Substitutions in a minibinder designed against ferredoxin

Target, ferredoxin: MANQQFEECIDACAACAVACSYCATECLKESNPENLVKCIQLDLECAAICRSAAEVMSLGSRFSAHFCRICADACHACAQECERHAEMGMEHCRLCAEACRQCARVCEQMATSV

Starting minibinder: SLSKEEVIRRAREIVEEAKKNGEHAVDAFRKIKKVGERLGDKSDVDDIARELKKIARENGRTEDEAKFFGVGFRVYIN

Each effect was derived by comparing predicted complexes, so all structures and outcomes were computed rather than measured.

In the first trial, swapping in V75I gave a stronger predicted binder. Like valine, Ile75 on binder helix 4 rested against target Gln102, and binder Arg30 gained a hydrogen bond to target Tyr22. The extra carbon may have improved the fit to the same surface. This variant became the incumbent, the design on which further substitutions were made and against which they were judged.

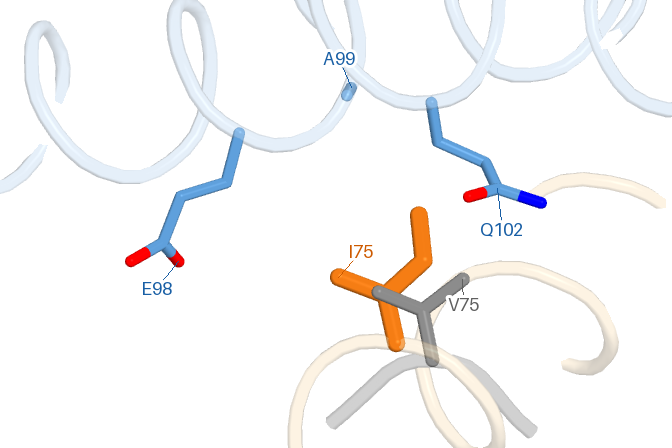
V75I beside target Glu98, Ala99 and Gln102, with the old side chain in gray, the new one in orange and target residues in blue. These views use one predicted model apiece and draw its polar contacts as dashes; the description keeps to bonds found in a majority of the models.

In trial 2, D64V sharply lowered predicted binding. Asp64 on binder helix 4 had lain against target Ala14, whereas the valine variant could not be placed reliably on the target. Losing the negative charge, or adding a branched residue less suited to a helix, may have been responsible. Asp64 was retained.

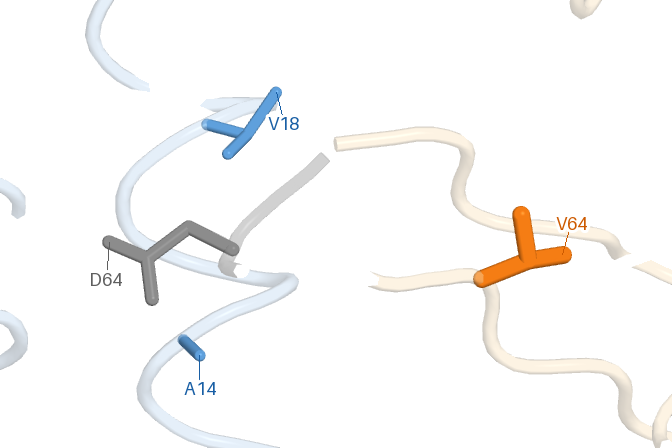
D64V laid onto the incumbent's pose, with target Ala14 and Val18.

In trial 3, D64N was strongly unfavorable for modelled binding. No dependable binding arrangement emerged, so contacts could not be compared. Because asparagine is nearly the size of aspartate but neutral, the two results together suggested that binder position 64 needed its charge. The incumbent stood.

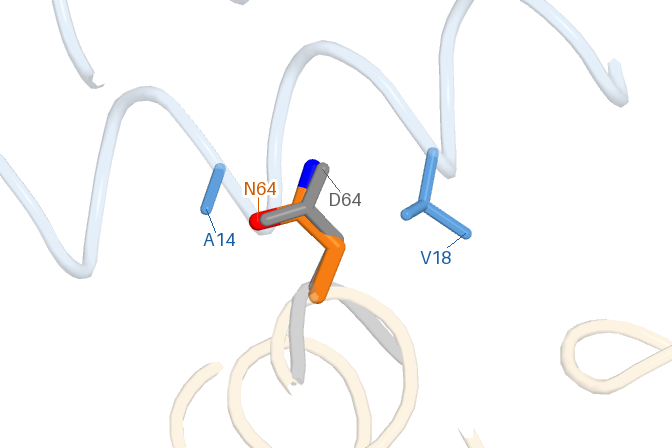
D64N superimposed on the incumbent's pose, with target Ala14 and Val18.

In trial 4, K67A was predicted to make the binder much stickier toward the target. Lys67 on binder helix 4 had touched target Asp11 and Ala14 and formed a salt bridge with the aspartate. Alanine kept only the packing against Asp11. A long, flexible side chain here probably cost more in crowding than its salt bridge returned. K67A was carried forward.

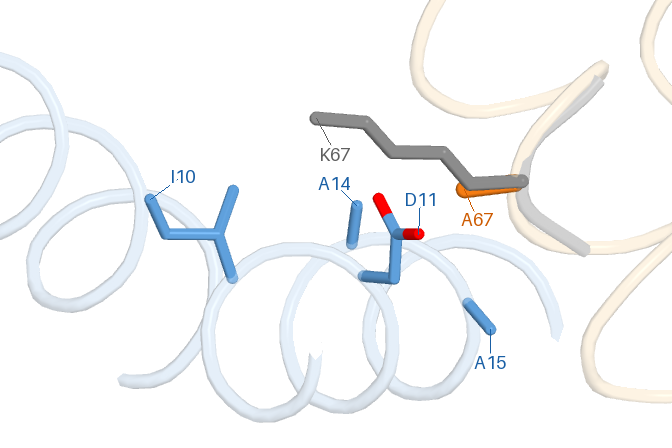
K67A with target Ile10, Asp11, Ala14 and Ala15.

With Y76I in trial 5, the binder's computed hold on the target loosened greatly. Tyr76 on binder helix 4 had hydrogen-bonded to the backbone of target Leu95 and lain against both Leu95 and Glu98. Isoleucine, shorter and without a hydroxyl, only grazed them. This incumbent apparently relied on the tyrosine to engage Leu95, and Tyr76 was kept.

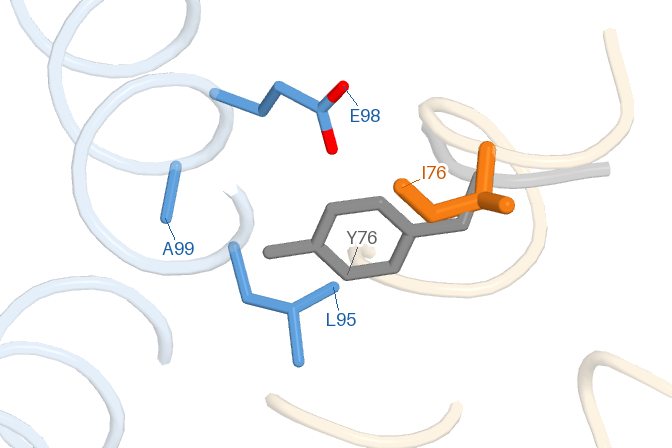
Y76I with target Leu95, Glu98 and Ala99.

Introducing F68I in trial 6 produced a far weaker predicted binder. Phe68 on binder helix 4 had covered target Ala15, Val18 and Ala19, and the variant had no well-defined placement. These small nonpolar residues offer a shallow surface, which a broad aromatic ring plausibly covered better than isoleucine could. The substitution was discarded.

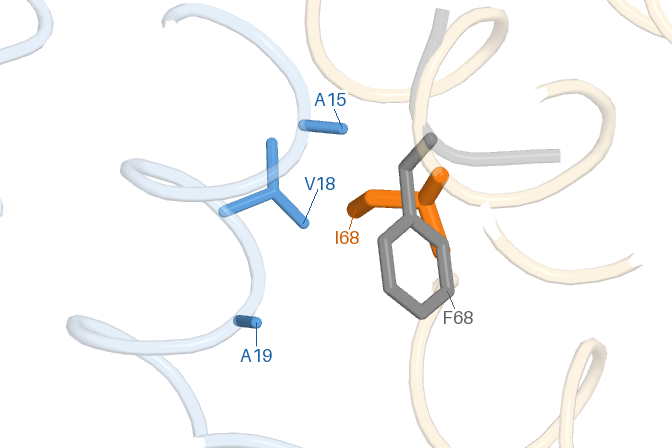
F68I laid onto the incumbent's pose, with target Ala15, Val18 and Ala19.

In trial 7, G72M raised predicted binding. Gly72 on binder helix 4 had made no consistent contact, whereas methionine reached target Leu95 and Ala99. Binder Val26 and Phe68 also gained contact with Leu95, while binder Arg30 and Tyr76 lost theirs, including the tyrosine's backbone hydrogen bond. Filling a gap with a flexible nonpolar chain seemed to outweigh those losses, and G72M joined the incumbent.

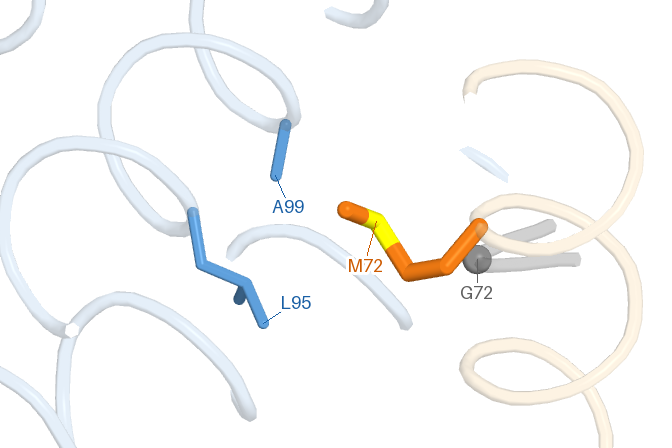
G72M with target Leu95 and Ala99.

In trial 8, K53L+V71L was highly unfavorable for computed binding. Lys53 on binder helix 3 had formed a salt bridge with target Asp11, and Val71 on helix 4 had sat against target Asp11 and Ala15. The variant could not be positioned with confidence. The lost charge pair, crowding by the larger Leu71, or both could have been responsible. Neither substitution was kept.

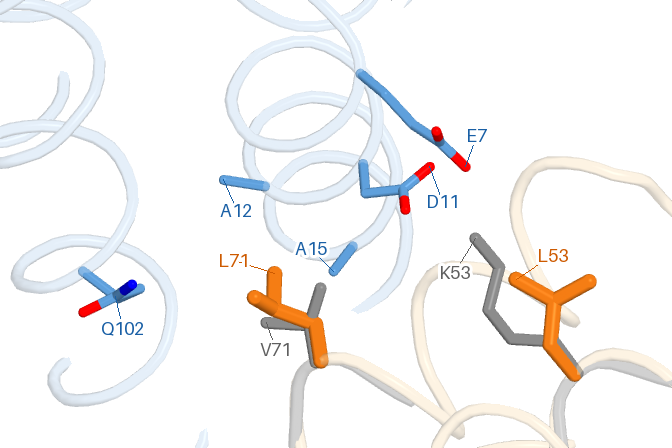
K53L+V71L overlaid on the incumbent's pose, with target Glu7, Asp11, Ala12, Ala15 and Gln102.

In trial 9, R30F+D64E rendered the modelled binder stickier toward the target. On binder helix 2, Phe30 traded the arginine's hydrogen bond to target Tyr22 for packing against target Tyr22, Glu91 and Leu95, and binder Phe29 also met Leu95. Binder Glu64 kept the contact with target Ala14 and, being one carbon longer than aspartate, reached target Arg51 to form a salt bridge. The trial could not apportion the gain, and both substitutions were carried forward.

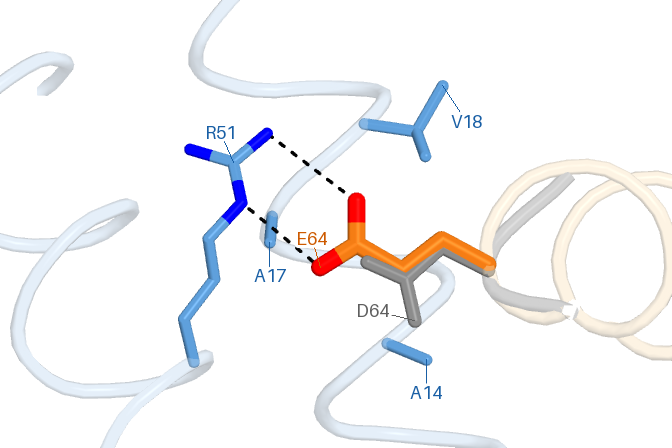
D64E with target Ala14, Ala17, Val18 and Arg51.

With F30I+E64D in trial 10, the binder's predicted grip loosened. Binder Ile30 only brushed target Leu95, losing the ring's contacts with target Tyr22 and Glu91. Binder Asp64 still met target Ala14 but no longer paired with Arg51. Both side chains appeared too short for their former partners, although their separate costs were unresolved. The incumbent was unchanged.

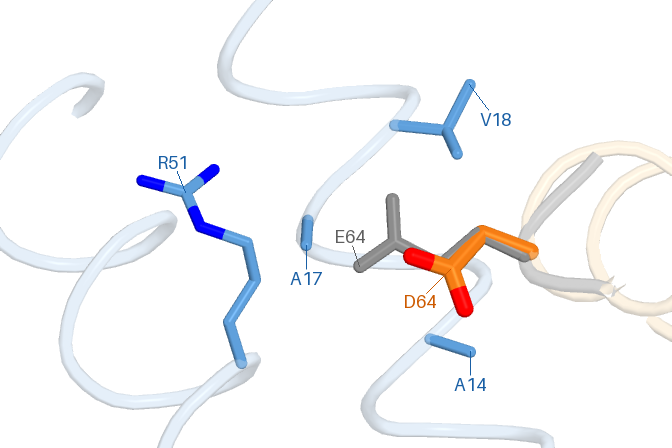
E64D with target Ala14, Ala17, Val18 and Arg51.

Swapping in V26M+D27H in trial 11 left a much weaker predicted binder. On binder helix 2, Met26 kept the valine's contacts with target Tyr22 and Leu95 and added Ala19 and His92. Binder His27, like aspartate, touched and hydrogen-bonded to Tyr22. Only the contact of binder Tyr76 with target Glu98 disappeared, so the contacts did not explain so large a drop. The pair was dropped.

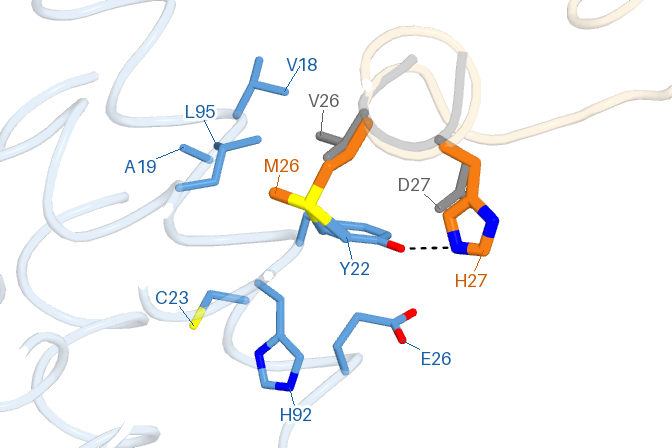
V26M+D27H with target residues including Ala19, Tyr22, His92 and Leu95.

In trial 12, I8V+Y76K kept predicted binding roughly steady. Position 8 on binder helix 1 made no lasting target contact with either residue. Binder Lys76 preserved the packing against target Glu98 and added salt bridges to target Glu91 and Glu98. Exposed charge pairs often yield little because water competes for them, though offsetting effects of the two substitutions could not be excluded. Neither was adopted.

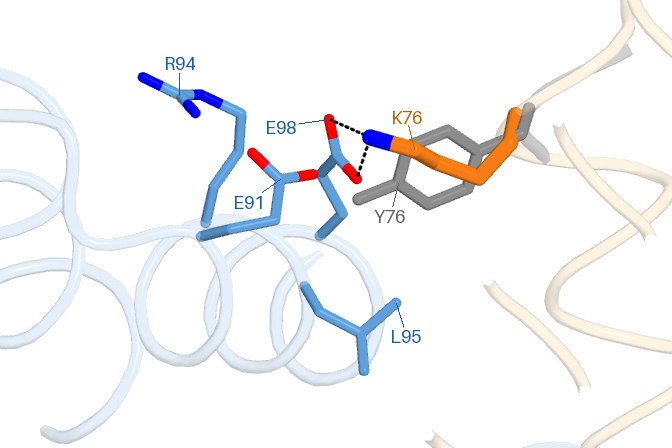
Y76K with target Glu91, Arg94, Leu95 and Glu98.

In trial 13, M72Q was unfavorable for modelled binding. Binder Gln72 scarcely reached target Leu95 and Ala99, and binder Phe29 lost Leu95, although binder Tyr76 gained a hydrogen bond to target Glu98. Glutamine is about as long as methionine but polar, which suggested that this patch needed nonpolar character as well as reach. Met72 stayed.

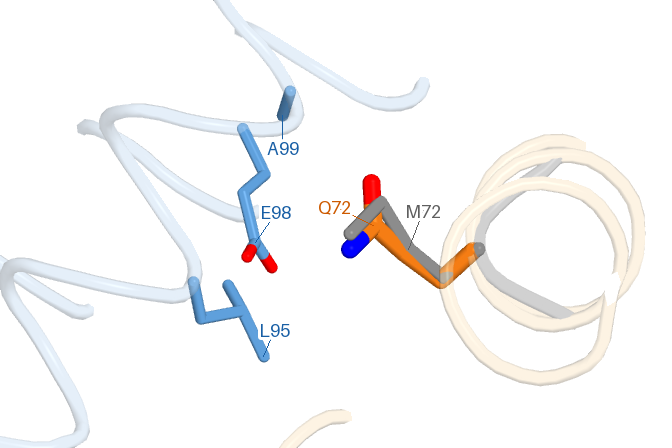
M72Q with target Leu95, Glu98 and Ala99.

In trial 14, D27Y was predicted to leave the binder far less sticky toward the target. Binder Asp27 had rested on target Tyr22 and hydrogen-bonded to it, whereas tyrosine made only glancing contact with target Tyr22 and Glu26. Binder Val26 and Phe29 also lost target Leu95, suggesting that the bulky ring unsettled this stretch of helix 2. Asp27 was retained.

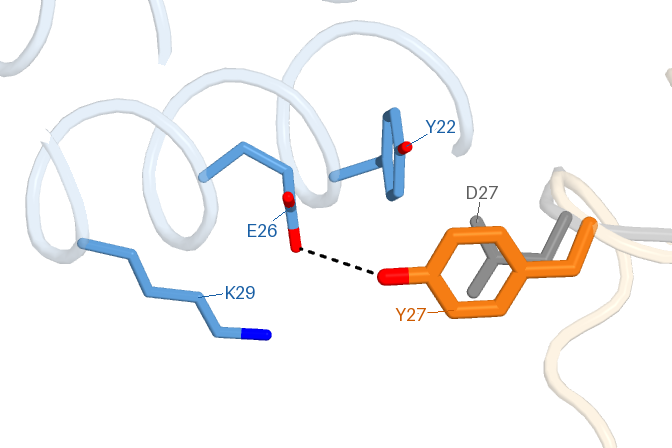
D27Y with target Tyr22, Glu26 and Lys29.

With E65F in trial 15, the computed hold on the target weakened. Glu65 on binder helix 4 had only skimmed target Val18. Phenylalanine settled against it, as did binder Glu64, while binder Tyr76 lost target Glu98. The added nonpolar packing brought no net benefit, and the contacts gave no clear reason for the decline. The substitution was set aside.

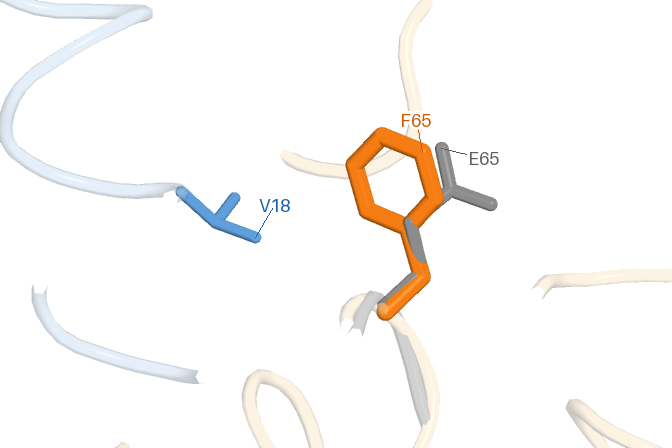
E65F with target Val18.

Introducing A67M in trial 16 gave a far weaker predicted binder. Where binder Ala67 had touched only target Asp11, methionine also met target Ile10 and Ala14, but binder Glu64 lost its packing against target Arg51. Since both lysine and methionine fared much worse than alanine, a long side chain here probably hindered the seating of helix 4, whatever its charge. Ala67 was kept.

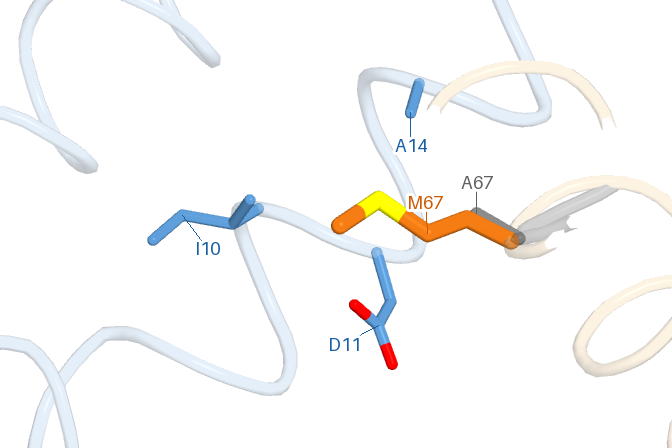
A67M with target Ile10, Asp11 and Ala14.

In trial 17, Y76V left predicted binding about level. Binder Val76 only grazed target Glu98, on which the tyrosine had rested. Binder Val71 gained target Ala12, and binder Val26 lost target Leu95. The contrast with Y76I probably reflected the changed background, since Tyr76 had given up its hold on Leu95 when Met72 arrived and now had less to lose. The incumbent stood.

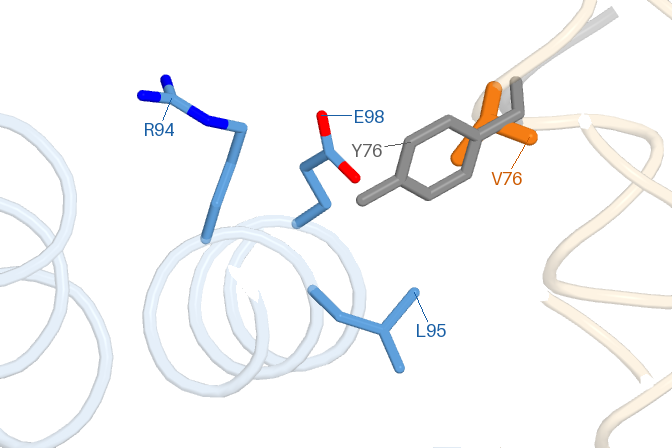
Y76V with target Arg94, Leu95 and Glu98.

In trial 18, F30V was unfavorable for computed binding. Binder Phe30 had spanned target Tyr22, Glu91 and Leu95, whereas valine made no persistent contact, and binder Phe29 lost Leu95 as well. This single substitution supported a contribution from the large ring itself, in line with the paired trial containing F30I. Phe30 was retained.

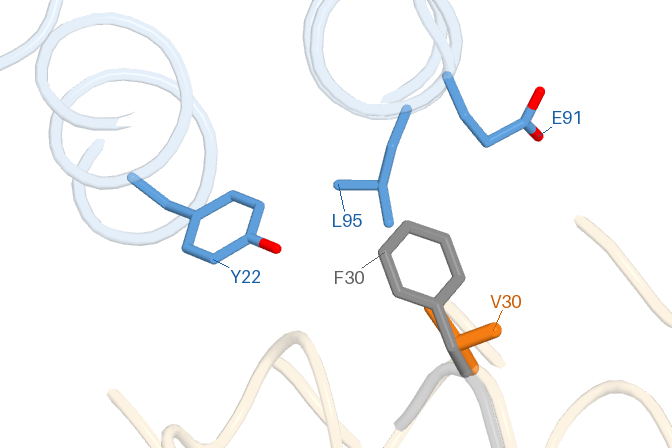
F30V with target Tyr22, Glu91 and Leu95.

The best design overall was the variant from trial 9, carrying R30F+D64E+K67A+G72M+V75I. It was predicted to bind far better than the starting design, and its interface was modelled with confidence.

Final minibinder: SLSKEEVIRRAREIVEEAKKNGEHAVDAFFKIKKVGERLGDKSDVDDIARELKKIARENGRTEEEAAFFGVMFRIYIN

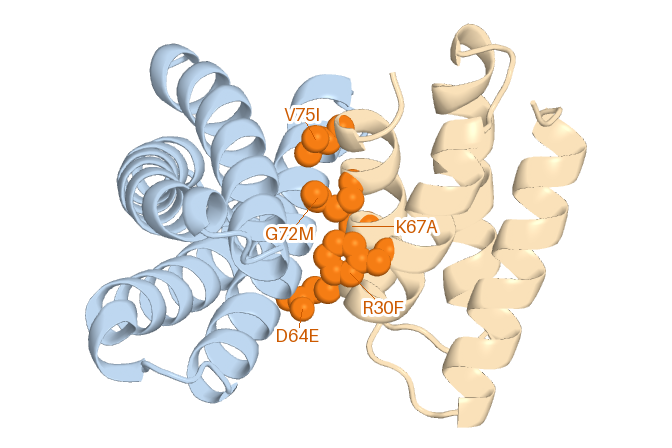
The whole final complex, with the target in pale blue, the binder in pale orange and the side chains that differ from the start as orange spheres.

Taken together, the predictions favored nonpolar coverage of the target's helical face by binder helices 2 and 4. This meant an aromatic ring at binder position 68 over target Ala15, Val18 and Leu95, another at position 30 across target Tyr22, Glu91 and Leu95, and methionine at position 72 against target Leu95 and Ala99. Isoleucine was preferred to valine at binder position 75, beside target Glu98 and Gln102. Binder His24, Val26, Phe29 and Val71 added packing but were never varied alone.

Among polar contacts, the predictions favored aspartate at binder position 27 for a hydrogen bond to target Tyr22, and an acidic residue at position 64, where glutamate reached target Arg51. Support for glutamate over aspartate, and for binder Lys53 opposite target Asp11, came only from paired substitutions. Binder position 67 was best kept small, and position 76 appeared tolerant in designs where other residues covered target Leu95. The predictions disfavored long side chains at binder position 67, a bulky ring at 27 or 65, uncharged residues at 64, a polar residue at 72, and smaller branched residues in place of the rings at 30 and 68.